# Mutating a minibinder against a bacterial DUF2203 family protein

Our target is a bacterial DUF2203 family protein.

Target sequence: MSFRFDRHYTVAQAQALLPRVQQTLARLRELRKAINRFNSQVTRQFPLGFDLGGPALHRHIRRQLEWEDILRNLDDQCIIVRDLDRGLVDFPSLREGREVFLCWEEGEPQIAYWHDLDAGYAGRQPL

Starting binder sequence: DEDPARAAIRFMTFAAKRAERARRRGESPEEAFERAFRLLENGDDSEELGLTPSQRRFIKRNRDSILRELEEIAAEQ

In silico complex, binder last:
Amino acid sequence: MSFRFDRHYTVAQAQALLPRVQQTLARLRELRKAINRFNSQVTRQFPLGFDLGGPALHRHIRRQLEWEDILRNLDDQCIIVRDLDRGLVDFPSLREGREVFLCWEEGEPQIAYWHDLDAGYAGRQPL
Amino acid sequence: DEDPARAAIRFMTFAAKRAERARRRGESPEEAFERAFRLLENGDDSEELGLTPSQRRFIKRNRDSILRELEEIAAEQ
């Protein structure tokens, strides 16, 4: 049988990652806010004094690089952020030999739900 | 519809991401920047960046300035 994901988590493994996942979600939200703020200001400034260089542009590019790096690291670990604002995260897992997702929403004290790969949050069931 | 500065920043982000991936492979970021400009010159960037011919010309005219900023950003990583 061919699996969709290269990595599968037990409940204990996914649960051990939650503090780091929470920090990652918070950082992604900070980056998104800063990136969006910069982008809104740039739209109004050319050619009336926008300079392609300088510390603000460097910070913006570095934020974009950090965002990409975080997403790449999550992808390498097969950790799926479904909704950044809600903090909805799926971890691939095996249940009776079948691929499923362990489903966690930020605010829940532990991993307590799963769903089939195609079911999504609405179809989640208690462990 | 997007102004040239925003388009240039999208290109710089694209080039910076390629250089970061190159750095992780132990490759020169400067070569990655050159490859990004070659993609721009050949029009091979169009699906990823969606640049208009006017935006592309603006970025080419500002190649040296953009490259200098990219090199400074890479040195900060």

Every structure and binding effect here is a computer prediction, and none has been measured.

## A16L/K17R

We begin with A16L/K17R, in the binder's first helix, which is expected to hurt relative to our reference, the starting design. A16 rests against target L65, whereas the larger leucine only grazes it. R17 keeps the lysine's salt bridge to target E68, but sits near the positive charge of target R72. We cannot separate the two effects, and keep neither mutation.

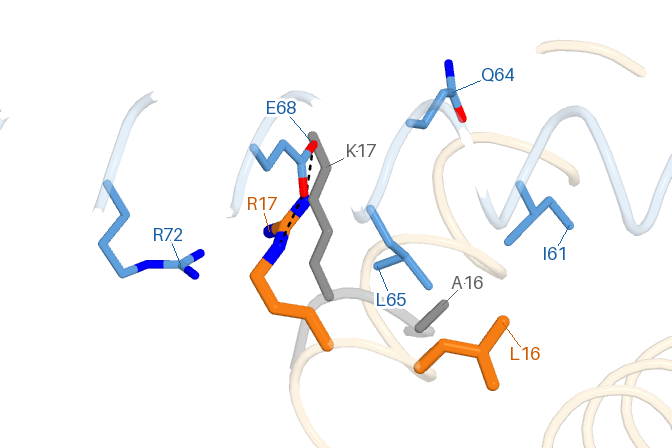
A16L/K17R near target I61, L65, E68 and R72, with old side chains gray, new ones orange and target residues blue. Here and below, any dashes link polar atoms that lie close in one sampled model; the text follows the consensus of the predictions, so the two can differ.

## D3L/A16Y

D3L/A16Y gives a large predicted loss. L3, in the binder's opening loop, settles against target T43, and Y16 meets target L65 as alanine does. Elsewhere, binder A5 loses target F46 and binder F58 loses target L52, so making room for the ring may shift the binder.

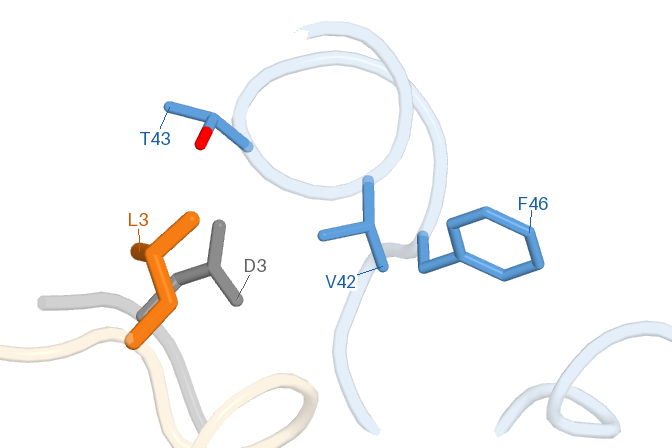
D3L beside target V42, T43 and F46.

## A16I/E69Q

A16I/E69Q is inferior by the score. The branched isoleucine hardly reaches target L65. On the binder's third helix, Q69 trades the glutamate's hydrogen bond with target H58 for one to the backbone of target F50. Either change could be responsible.

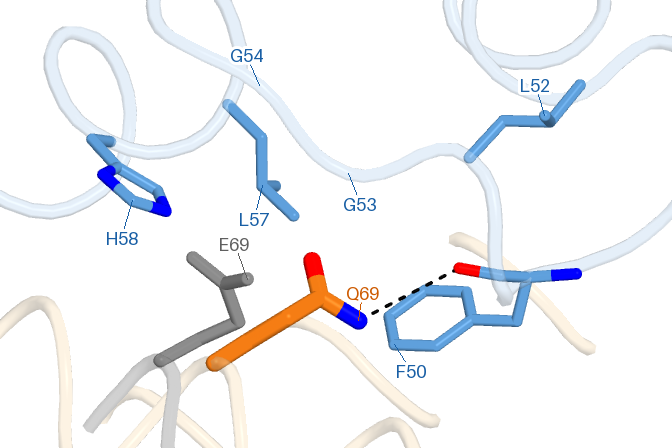
E69Q among target F50, G53, L57 and H58.

## D3N/K17R

Now take D3N/K17R, which is expected to enhance affinity. Binder position 3 only skims the target with either side chain. R17, though, forms salt bridges with both target E68 and D69 and hydrogen-bonds to the backbone of target L65. Arginine's broad charged group can serve several partners at once, which plausibly outweighs the nearby target R72.

This mutant becomes the reference. Looking back, it casts suspicion on A16L in our first mutant, although D3N may contribute here.

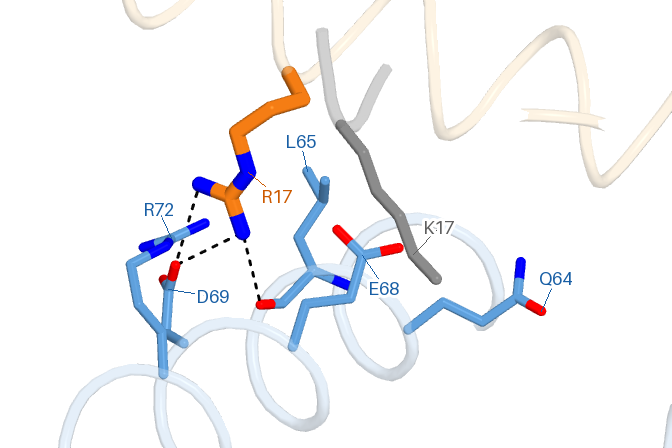
K17R with target L65, E68, D69 and R72.

## M12Y

M12Y, in the first helix, is expected to hurt badly. Methionine lies against target L57 and I61. Tyrosine keeps both and adds packing and a backbone hydrogen bond with target L52, so its own contacts do not explain the result. But binder I9 loses target L57 and binder T13 loses target L65, suggesting that the rigid ring displaces its neighbors.

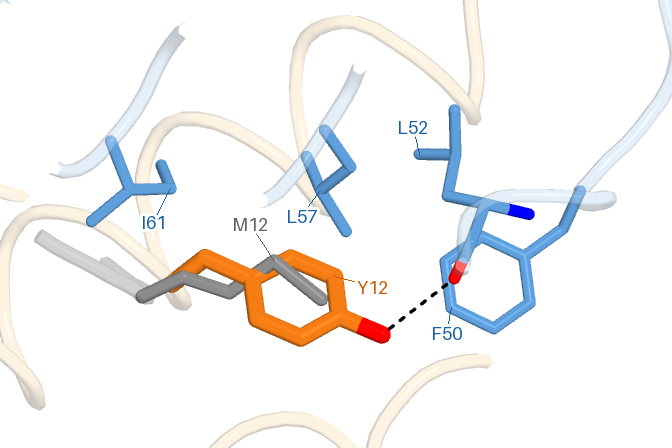
M12Y against target L52, L57 and I61.

## A5P/R17K

With A5P/R17K we see a large predicted loss. P5 contacts target F50 where alanine contacts F46, and proline may also alter the start of the first helix. K17 still touches target L65 and E68, but lacks the arginine's salt bridges and backbone hydrogen bond.

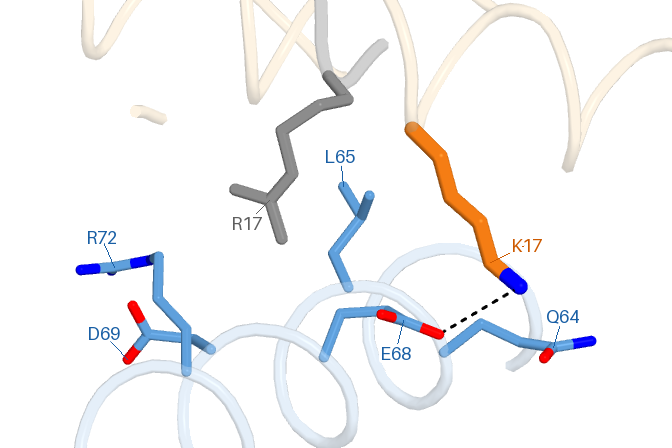
R17K facing target L65, E68, D69 and R72.

## R17M/E72D

R17M/E72D is expected to reduce affinity. Methionine lies along target L65 and E68, but has no charge to pair with that acidic patch. On the third helix, the shorter D72 nearly lets go of target H58. The missing salt bridges are a likely cause, though we have not isolated them.

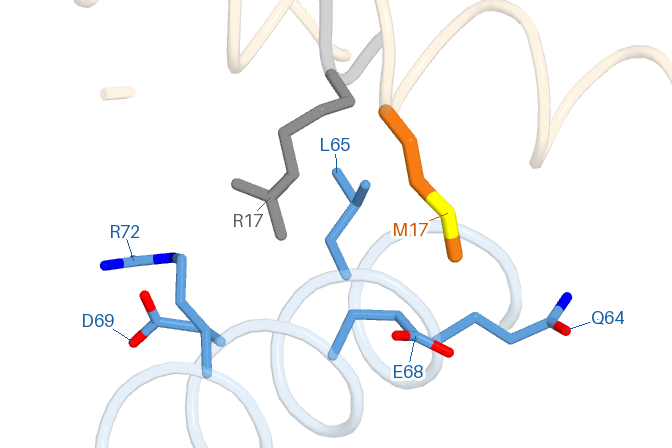
R17M alongside target L65, E68 and D69.

## E76N

E76N leaves predicted binding about the same. Near the end of the third helix, E76 hydrogen-bonds to target H58 and forms a salt bridge with target R62, while asparagine merely brushes R62. Those bonds seem to add little, perhaps because water competes for them. The reference keeps E76.

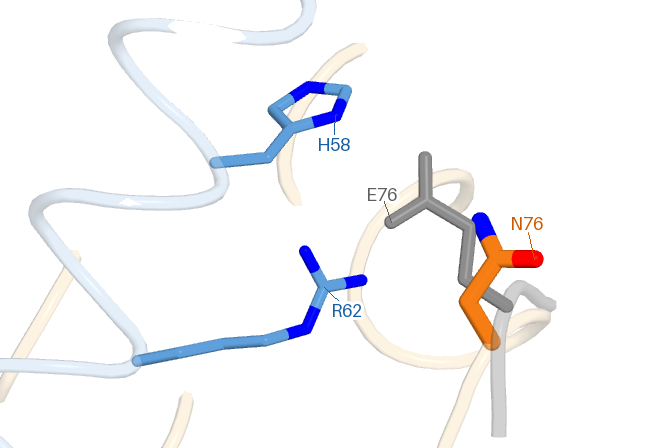
E76N next to target H58 and R62.

## A8R/Q77D

A8R/Q77D is far inferior by the score. A8, in the first helix, touches the ring of target F50. Arginine instead reaches target L57 and forms a salt bridge with target D51, while binder R6 loses its packing against target N39 and V42. At the binder's tail, D77 gives up a faint contact with target R62. So a new salt bridge is no guarantee of a predicted gain.

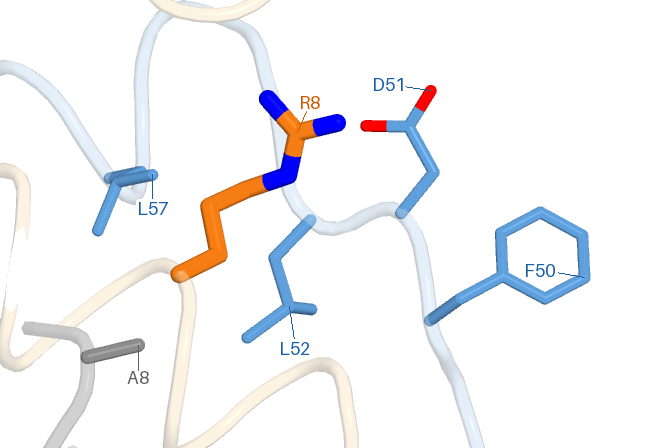
A8R near target F50, D51, L52 and L57.

## A8E

The opposite charge, A8E, is expected to reduce affinity sharply. Glutamate loses target F50 and finds no lasting partner, and binder R6 again loses its packing. Since this mutation comes alone, we have better grounds to infer that position 8 suits a small, uncharged side chain.

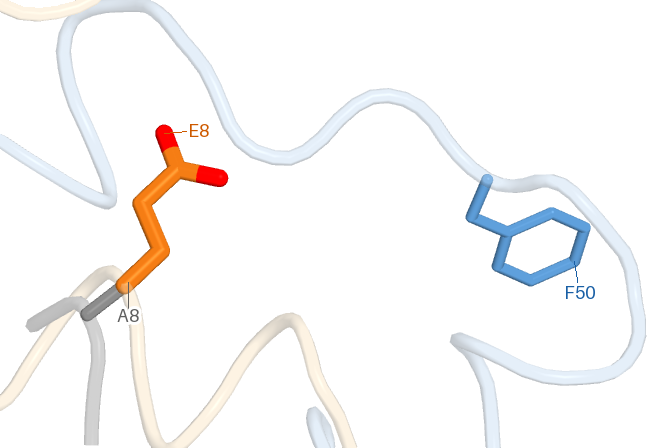
A8E and target F50.

## T13Y/E69Y

T13Y/E69Y brings a large predicted loss. In the first helix, Y13 hydrogen-bonds to target E68 where threonine bonds to target Q64. Y69 retains much of the glutamate's footing around target G53, G54, L57 and H58. Meanwhile, binder R17 loses target L65 and D69, so Y13 may be crowding the arginine one helical turn away.

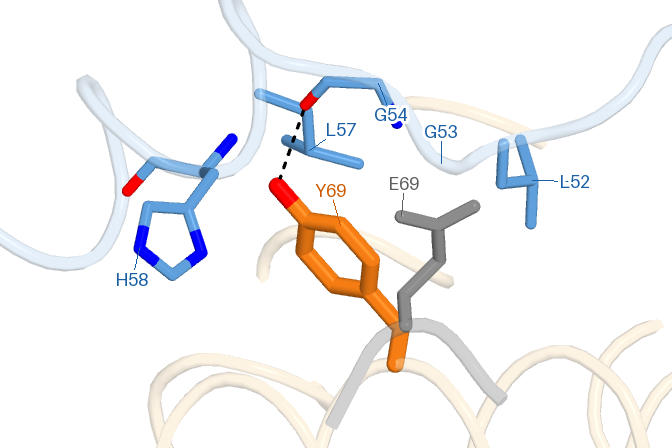
E69Y among target G53, G54, L57 and H58.

## I73Y

I73Y, on the third helix, is expected to help. Isoleucine sits against target H58 and I61, and tyrosine keeps both while extending to target R62. Binder E72 loses its packing against target H58, but the ring's wider coverage apparently more than compensates. We carry Y73 forward with N3 and R17.

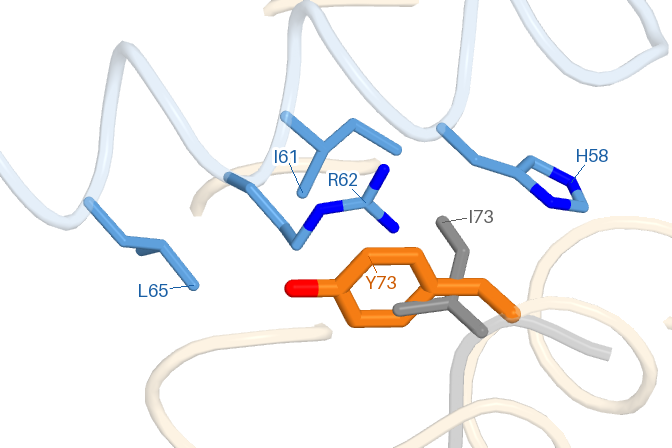
I73Y against target H58, I61 and R62.

## N3F/E72V

Against this new reference, N3F/E72V is a predicted loss. N3 now leans on target F46, but phenylalanine finds no stable contact there, despite the prospect of pairing two rings. V72 does restore packing against target H58, so the loop mutation may be the costlier one.

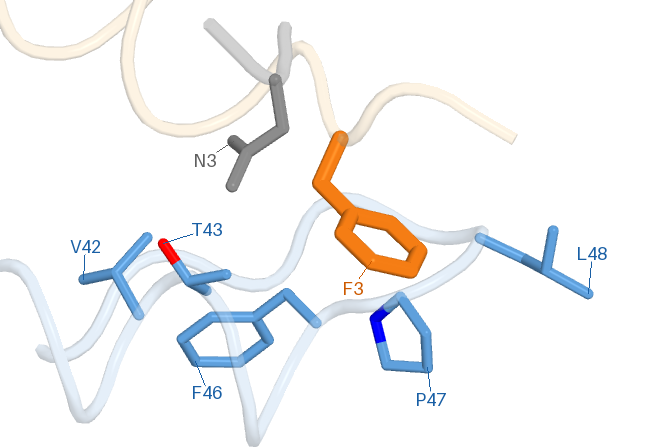
N3F near target V42, T43 and F46.

## I9K/E69R

I9K/E69R is expected to hurt severely. The mutant cannot be placed reliably on the target, so we reason from the old contacts. I9 nestles against target V42 and L57, where burying a charge should be costly. E69 hydrogen-bonds to target H58 and the backbone of target G54, and arginine is a poor substitute for an acceptor.

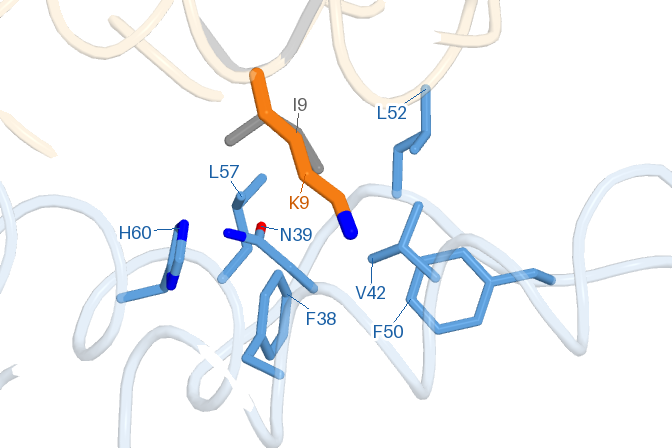
I9K, overlaid on the reference's pose, among target F38, V42, L52 and L57.

## R17K/E76A

By the score, R17K/E76A is far inferior. Lysine keeps the salt bridge to target E68, but loses target D69 and the backbone hydrogen bond to target L65. A76 drops away from target H58 and R62. Since E76N gives up similar contacts with little effect, we suspect position 17, though alanine need not behave like asparagine.

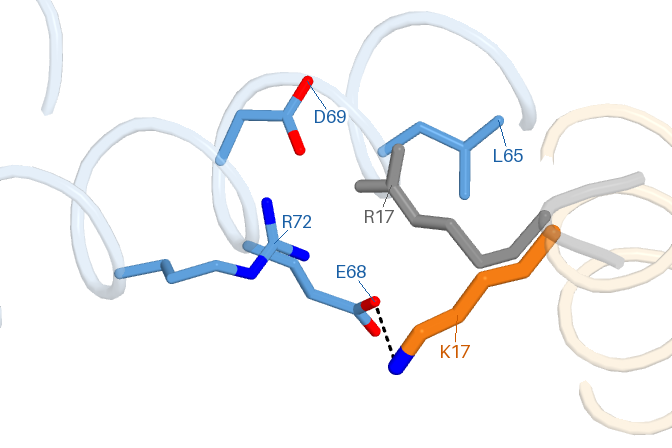
R17K beside target L65, E68, D69 and R72.

## R6L/T13V

R6L/T13V, both in the first helix, gives a predicted gain. Leucine keeps the arginine's packing against target N39 and V42, without the hydrogen bond to target T43. Valine, about the size of threonine, stays on target Q64 and contacts target I61 in place of L65. Nonpolar side chains probably suit this largely hydrophobic face, but we cannot divide the credit. Both join the reference.

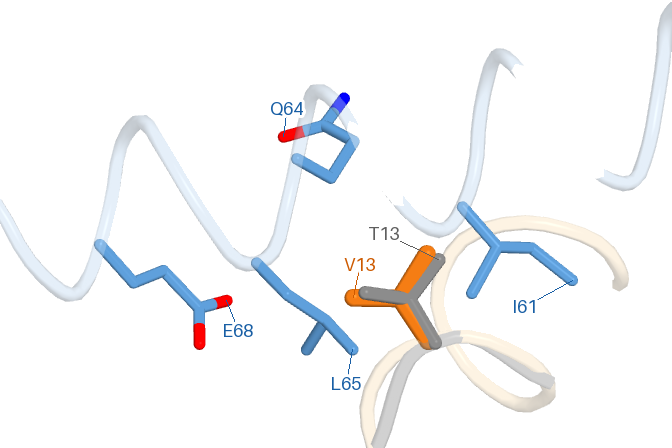
T13V with target I61, Q64 and L65.

## A16M/R17H

A16M/R17H is expected to reduce affinity greatly. M16 makes fuller contact with target L65 than alanine does. Histidine, shorter than arginine and mostly neutral, hydrogen-bonds to target E68 but forms no salt bridge to it or to target D69. Farther away, binder E69 loses its bond to the backbone of target G54. The reference stands.

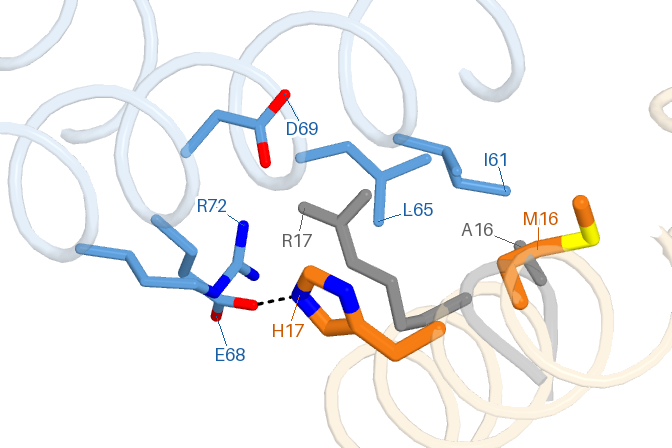
A16M/R17H facing target I61, L65, E68 and D69.

## D3N/R6L/T13V/K17R/I73Y

The best design overall carries these five mutations. It is far superior to the start by the score, and its interface is predicted with confidence.

Final binder sequence: DENPALAAIRFMVFAARRAERARRRGESPEEAFERAFRLLENGDDSEELGLTPSQRRFIKRNRDSILRELEEYAAEQ

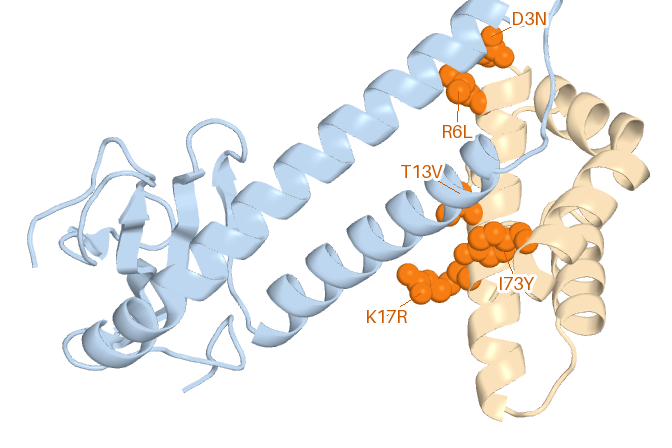
The whole final complex, with the target pale blue, the binder pale orange and the mutated side chains as orange spheres.

So what does this target want? Along the binder's first helix, the predictions favor nonpolar side chains of modest size. A5 meets target F46 and F50, and L6 meets target N39 and V42. I9 sits among target F38, V42, L52 and L57, while M12 and V13 share target I61. At position 17 they favor arginine, which spans target E68 and D69. Every mutant replacing it is a predicted loss, though each carries a second mutation.

On the third helix, they favor glutamate at 69, bonding to target G54 and H58, and tyrosine at 73, lying across target H58, I61 and R62. The salt bridge from binder E76 appears dispensable.

The predictions argue against charge at binder position 8 and tyrosine at 12. Less directly, because the evidence comes from paired mutations, they also discourage proline at 5, lysine at 9, tyrosine at 13 and bulky replacements for A16. A larger side chain can gain contacts while its neighbors lose theirs, so we judge each mutation across the whole interface.